Reading the interface of a minibinder for an Anaerocolumna protein

The target is a putative Se/S carrier protein-like domain-containing protein from Anaerocolumna, possibly a single domain of it.

Target sequence: MDYYLITFSSTHAAMAAQKFLKDKIHFYVMPTLREISNSCGISLKINDSAYEEIMEAIKDFPINHGMYKIYLITPSEIKVMN

Starting binder, 65 residues: NNSDAALFYRDPLAFAEYMLRQVEKYFREDFAGEDLSEDELELRAQWYRAEEYFKNQVRYYRELQ

Folding the sequences together gives this model.
């Protein structure tokens, strides 16, 4: 099953994001996949939301857009969505 | 050159076991102390939820015979 992974450039960004998102979308904290570079080891796994719902939830998160990436994980690829 | 993302689709039990080991390491090594900030305590709670999630994944895939 395809899923989304939000990754962060720092642990601070990851901690802030999970606090901001915990009452907006359902996710599990997960170790960052090893093939994703330039990221801290903390990621958010999202199985239950469409990309549009994720973008709506994160739109007001007050952090530089360069501090996070949203990936679609599929059997054949890891695709950057933002 | 291991592809963690591909492992989930090829051998989801092995992926869940690998993720569970990583989660347990972070939970025990990084968040075991008593000097944790409020934000660190909240993240520790998230790692606990992750631990339960991957334990359930291991059980699920072991039961798929």
């Amino acid at each position: 099953m395809d899923y989304y992974l939000i990754t962060f450039s720092s642990t601070h960004a990851a901690m802030a994001a999970q606090k901001f998102l915990k009452d907006k979308i359902h996710f599990y904290v997960m170790p960052t996949l090893r093939e994703i570079s330039n990221s801290c080891g903390i990621s958010l796994k999202i199985n239950d939301s469409a990309y549009e719902e994720i973008m709506e939830a994160i739109k007001d998160f007050p952090i530089n857009h360069g501090m996070y990436k949203i990936y679609l994980i599929t059997p054949s690829e890891i695709k950057v969505m933002n | 050159n291991n592809s963690d993302a591909a492992l989930f689709y090829r051998d989801p039990l092995a992926f869940a076991e690998y993720m569970l080991r990583q989660v347990e390491k972070y939970f025990r090594e990084d968040f075991a102390g008593e000097d944790l900030s409020e934000d660190e305590l909240e993240l520790r709670a998230q790692w606990y939820r992750a631990e339960e999630y991957f334990k359930n994944q291991v059980r699920y895939y072991r039961e798929l015979q």

The site centres on target residues V29, M30, P31 and I42, a largely nonpolar patch. Around it lie a helix bearing T11, M15, Q18 and K19, a loop bearing L33, R34 and E35, and a stretch near the C-terminus. All structures and binding effects here are computed predictions, not laboratory measurements. Each variant is compared with the working design, the best so far, which is initially the starting binder.

Is complex formation with the target favoured or disfavoured by A5T with Y9W?

Result: Disfavoured, by prediction. In the binder's first helix, T5 still touches target I78 but lacks the backbone hydrogen bond A5 makes to E35. In the following loop, W9 keeps contact with target M1, T74 and P75 but loses tyrosine's hydrogen bonding to the M1 and I73 backbone. Binder D4 also loses its salt bridge to target R34. These polar losses may explain the decline, though neither mutation is tested alone.

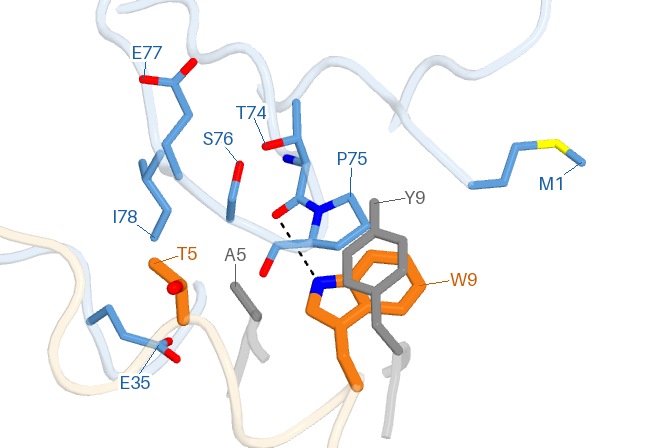
Y9W and A5T near target M1, E35, T74, P75 and I78, with old side chains gray, new ones orange and target residues blue. Throughout, dashed lines are the polar contacts of just the one model drawn; the discussion ignores those that don't recur across predictions.

Does the F8V and M19N variant hold on to the target more tightly?

Result: Seemingly not; its predicted grip loosens. Binder loop residue F8 only grazes the target, and V8 has no lasting contact. In the second helix, M19 rests against target P31, whereas N19 hydrogen bonds to the G41 backbone in a different binding pose. Putting a polar amide at a nonpolar contact is a plausible cause, but F8V may contribute.

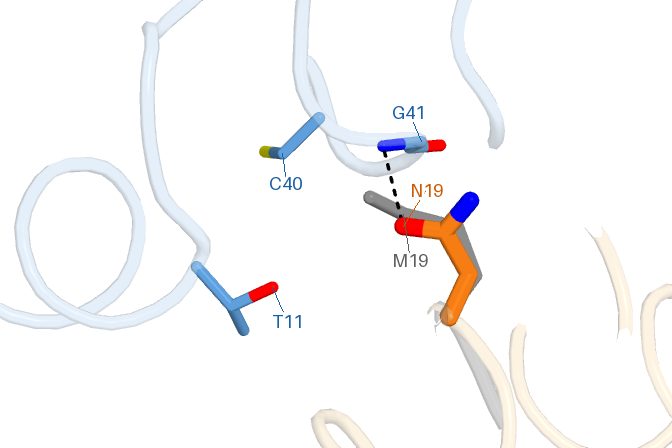
M19N near target T11, C40 and G41, with the old binder overlaid on the new pose.

Were the binder to carry Y9F and F54Y, how would it fare against the working design?

Result: Likely worse, the prediction says. F9 stays against target M1, T74 and P75 but has no hydroxyl to bond with the target backbone. In the third helix, F54 lies against target M30, which Y54 only brushes. Both substitutions at position 9 lose its hydrogen bonding, suggesting that the hydroxyl helps, although each comes with another mutation.

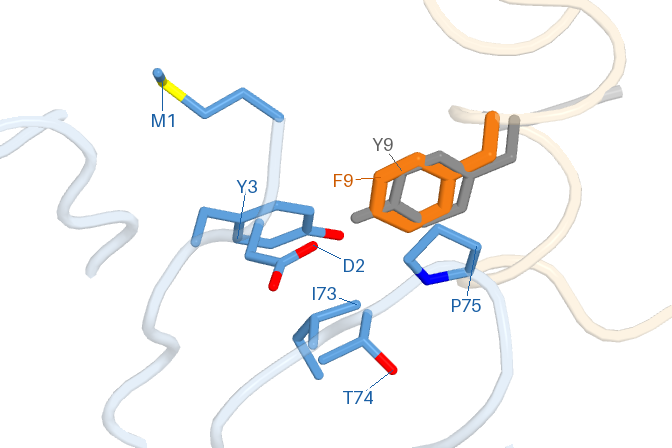
Y9F beside target M1, I73, T74 and P75.

Is complex formation favoured or disfavoured by W47M?

Result: Strongly disfavoured, as computed. From the binder's third helix, W47 spreads across target V29, M30, P31 and I42, while M47 reaches only V29. Binder Y53 also loses its hydrogen bond to target K45. In this setting, the slimmer side chain apparently leaves too much of the nonpolar patch uncovered.

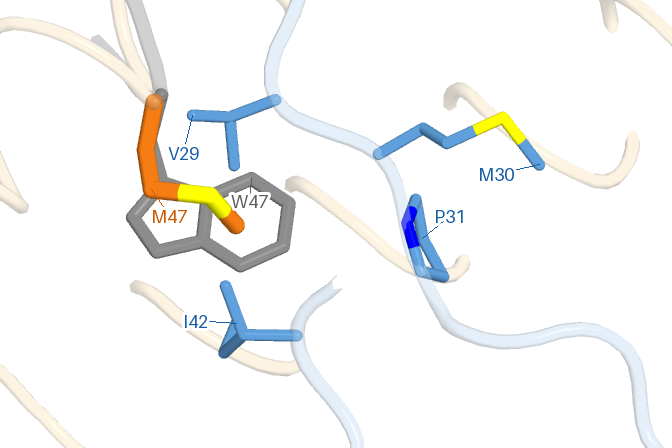
W47M at target V29, M30, P31 and I42.

Does the E42H variant hold on to the target more tightly?

Result: Seemingly not; its predicted grip loosens greatly. Binder E42, in the third helix, forms a salt bridge with target K22. H42 still touches that lysine and hydrogen bonds to target Q18, but binder Q46 loses its own bond to Q18, and binder Y18 its bond to target R34. A mostly neutral histidine is probably a poor substitute for a carboxylate beside lysine.

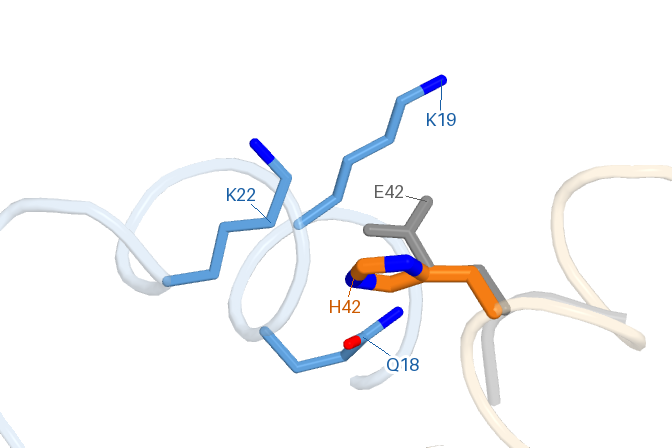
E42H near target Q18, K19 and K22.

Were the binder to carry Y26I, how would it fare against the working design?

Result: Likely better, by prediction. In the second helix, Y26 touches target P31, whereas I26 meets both P31 and I42. The pose shifts, bringing binder M19 against target L33 and binder D30 against T11, while binder D4 loses contacts with the R34 loop. The compact, branched side chain may seat this helix better on the nonpolar patch. Y26I enters the working design.

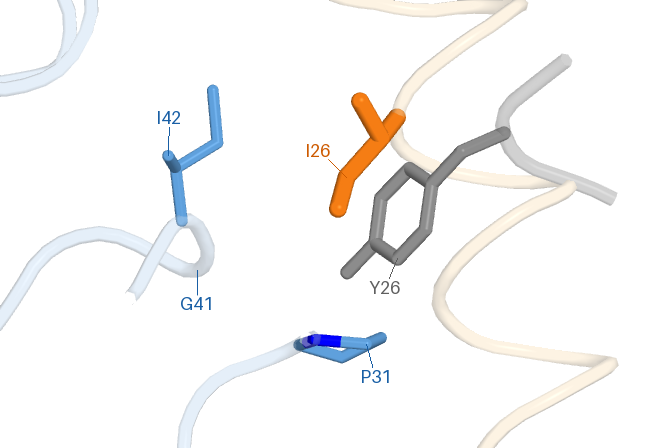
Y26I beside target P31, G41 and I42.

Is complex formation favoured or disfavoured by A5D with W47M?

Result: Favoured, as modelled. Position 5 now has no stable target contact as either alanine or aspartate. M47 gives up tryptophan's contacts with target V29 and M30 but retains P31 and I42. Binder D30 gains a hydrogen bond to target T11, binder F31 moves from target M15 to I42, and binder E40 reaches M15.

Methionine may suit the pose established by I26, since alongside Y26 it misses P31 and I42. A5D could also contribute, so the credit cannot be divided. Both mutations join Y26I in the working design.

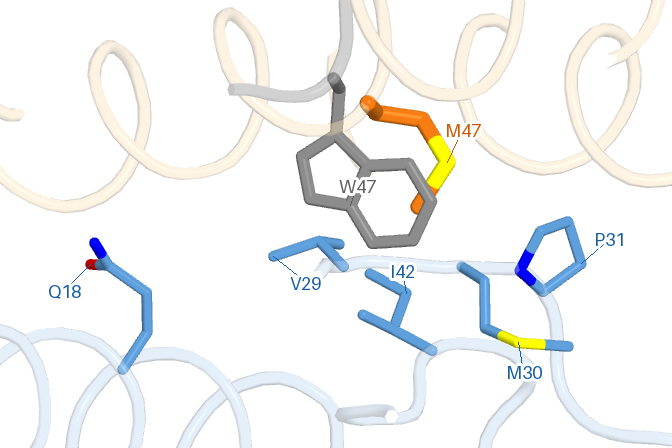
W47M near target V29, M30, P31 and I42.

Does the S3Y and F27L variant hold on to the target more tightly?

Result: Seemingly not; its modelled grip loosens. Binder S3, in the first helix, touches target I78, but the much larger Y3 lies against target Y28 and M30. Position 27, in the second helix, has no persistent target contact in either form. The pose shifts and binder M47 loses target I42. Either the added bulk or altered packing within the binder could be responsible.

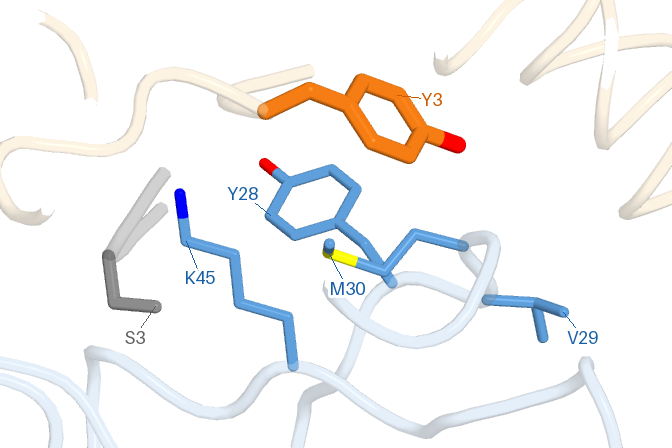
S3Y near target Y28, M30 and K45, with the old binder overlaid on the new pose.

Were the binder to carry L43M, how would it fare against the working design?

Result: Likely on par, by prediction. In the third helix, L43 nestles among target M15, Q18, V29 and I42. M43 keeps these and adds A14 as the pose shifts. Either nonpolar side chain appears to fill this space adequately, and L43 stays.

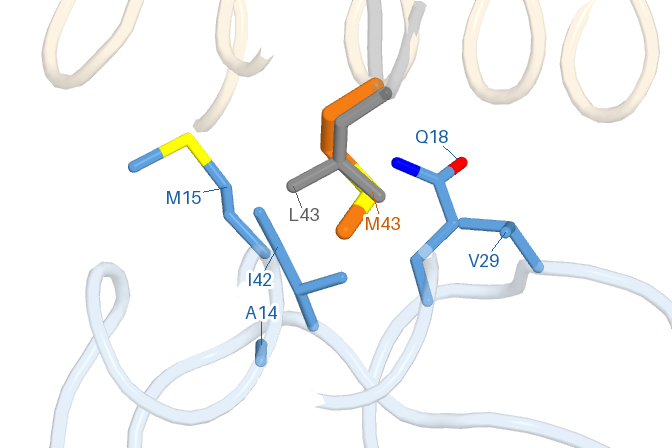
L43M among target A14, M15, Q18, V29 and I42.

Is complex formation favoured or disfavoured by D4S with Y18F?

Result: Neither; predicted formation is essentially unaffected. In the working design, binder D4 touches target L33 and sits near the like-charged E35. S4 removes that charge but only skims both residues. In the second helix, F18 lies against target R34 just as Y18 does, suggesting that the hydroxyl matters little in this pose. Neither mutation is kept.

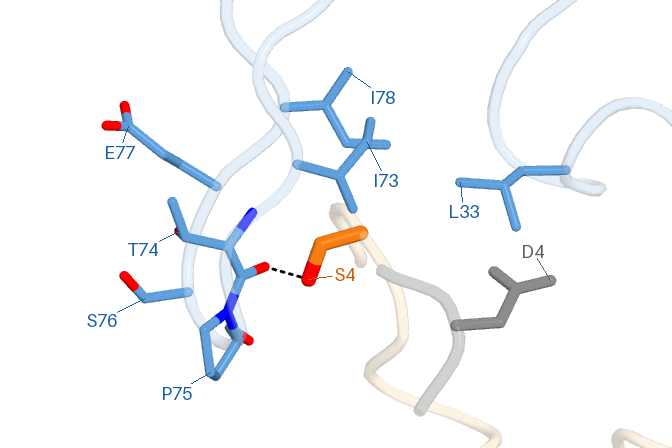
D4S near target L33 and residues I73 to I78, with the old binder overlaid on the new pose.

Does the F8Y and D30T variant hold on to the target more tightly?

Result: Seemingly not; its predicted grip stays similar. Neither F8 nor Y8 settles against the target. At the end of the binder's second helix, T30 still touches target T11 but loses aspartate's hydrogen bond to it. That bond appears dispensable, at least in this pairing, and the working design is unchanged.

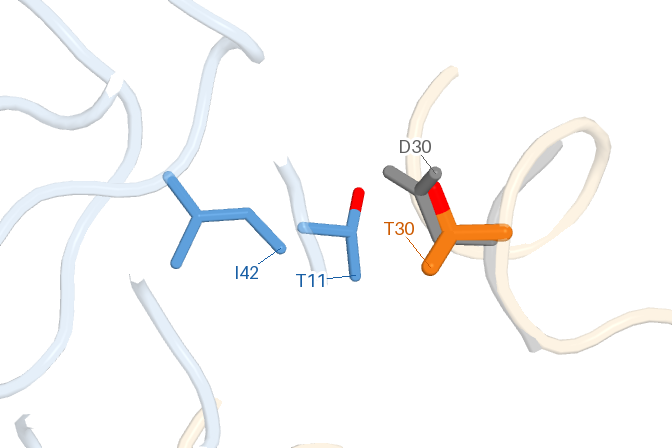
D30T near target T11 and I42.

Were the binder to carry Q46R, how would it fare against the working design?

Result: Likely on par, as computed. Binder Q46, in the third helix, touches target V29, and the longer R46 also reaches Q18 and F27. Its neighbours gain contacts with target Q18 too. The contacts do not explain why this brings no benefit, and Q46 stays.

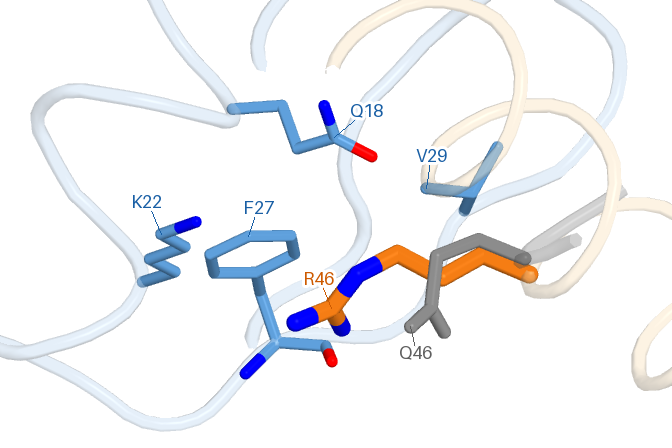
Q46R near target Q18, K22, F27 and V29.

Is complex formation favoured or disfavoured by K55R?

Result: Neither; modelled formation is about the same. This third-helix position stays clear of the target and keeps its positive charge, so little change is unsurprising. A new hydrogen bond from binder S3 to the target S76 backbone brings no evident gain. K55 stays.

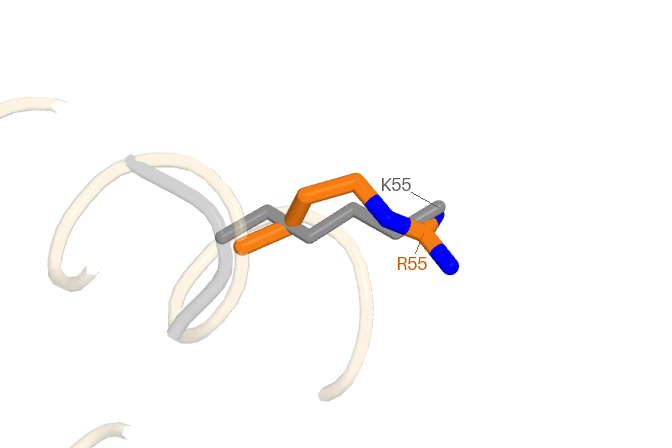
K55R, with no target residue close enough to be drawn.

Does the N2R and F8G variant hold on to the target more tightly?

Result: Seemingly not; its computed grip stays similar. Near the binder's N-terminus, N2 only brushes target Y3 and K45, and R2 makes no lasting contact. Removing the ring at position 8 costs no stable target contact either. Both positions look peripheral in this pose, and neither mutation is kept.

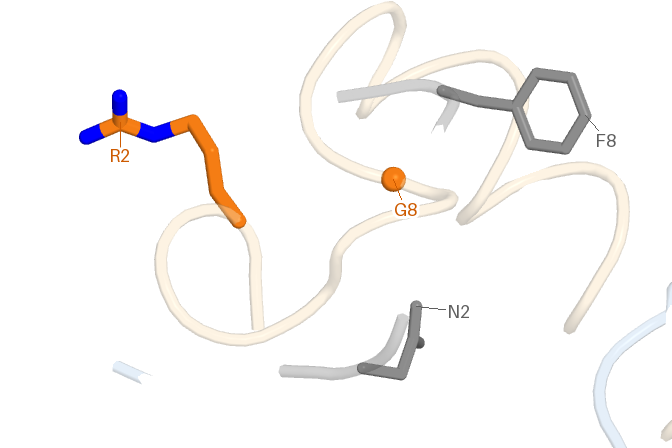
N2R and F8G, with the old binder overlaid on the new pose and no target residue close enough to be drawn.

Were the binder to carry D39H, how would it fare against the working design?

Result: Likely worse, by prediction. Early in the third helix, binder D39 forms a salt bridge with target K19. H39 still touches the lysine and hydrogen bonds to it, but the charge pairing is gone. As with E42H, histidine seems unable to replace an acid facing this lysine-bearing target helix.

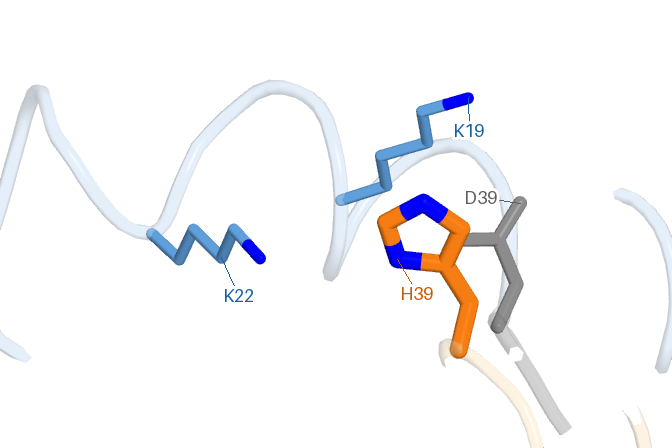
D39H near target K19 and K22.

Is complex formation favoured or disfavoured by S3T?

Result: Neither; predicted formation hardly changes. Binder T3 touches target E77 instead of I78, and binder D5 gains a hydrogen bond to target Y3. This edge of the interface seems to tolerate a small polar substitution without rewarding it, so S3 stays.

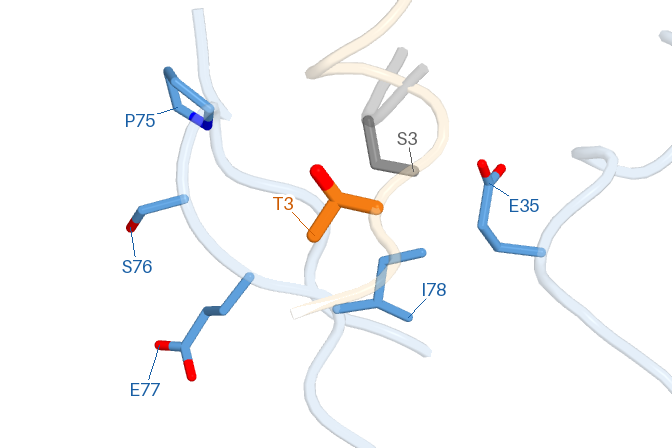
S3T near target E35, S76, E77 and I78.

The best design overall carries A5D, Y26I and W47M. It is predicted to bind far better than the starting binder, with a confidently modelled interface.

Final sequence: NNSDDALFYRDPLAFAEYMLRQVEKIFREDFAGEDLSEDELELRAQMYRAEEYFKNQVRYYRELQ

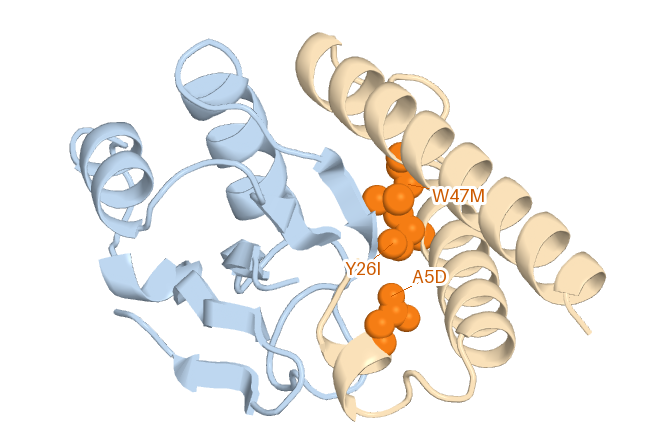
The final complex, with the target pale blue, the binder pale orange and side chains that differ from the start as orange spheres.

The predictions favour nonpolar coverage of the target's V29, M30, P31 and I42 patch, supplied by binder M19, V23, I26, L43 and M47, with F15 and M19 extending it to target L33. Isoleucine is preferred to tyrosine at binder position 26, while leucine and methionine serve equally at 43. Position 47 needs a nonpolar side chain that reaches P31 and I42: tryptophan does so in the starting pose, and methionine in the company of I26 and D5.

Beside the patch, the predictions favour acids facing the target's lysines. Binder D39 pairs with K19 in the final design, and binder E42 pairs with K22 in the starting pose. Histidine is best avoided at both positions. Paired mutations also caution, less firmly, against a polar residue at 19, a bulky one at 3 and losing tyrosine at 9. Extra contacts alone, as at 43 and 46, bring no predicted gain.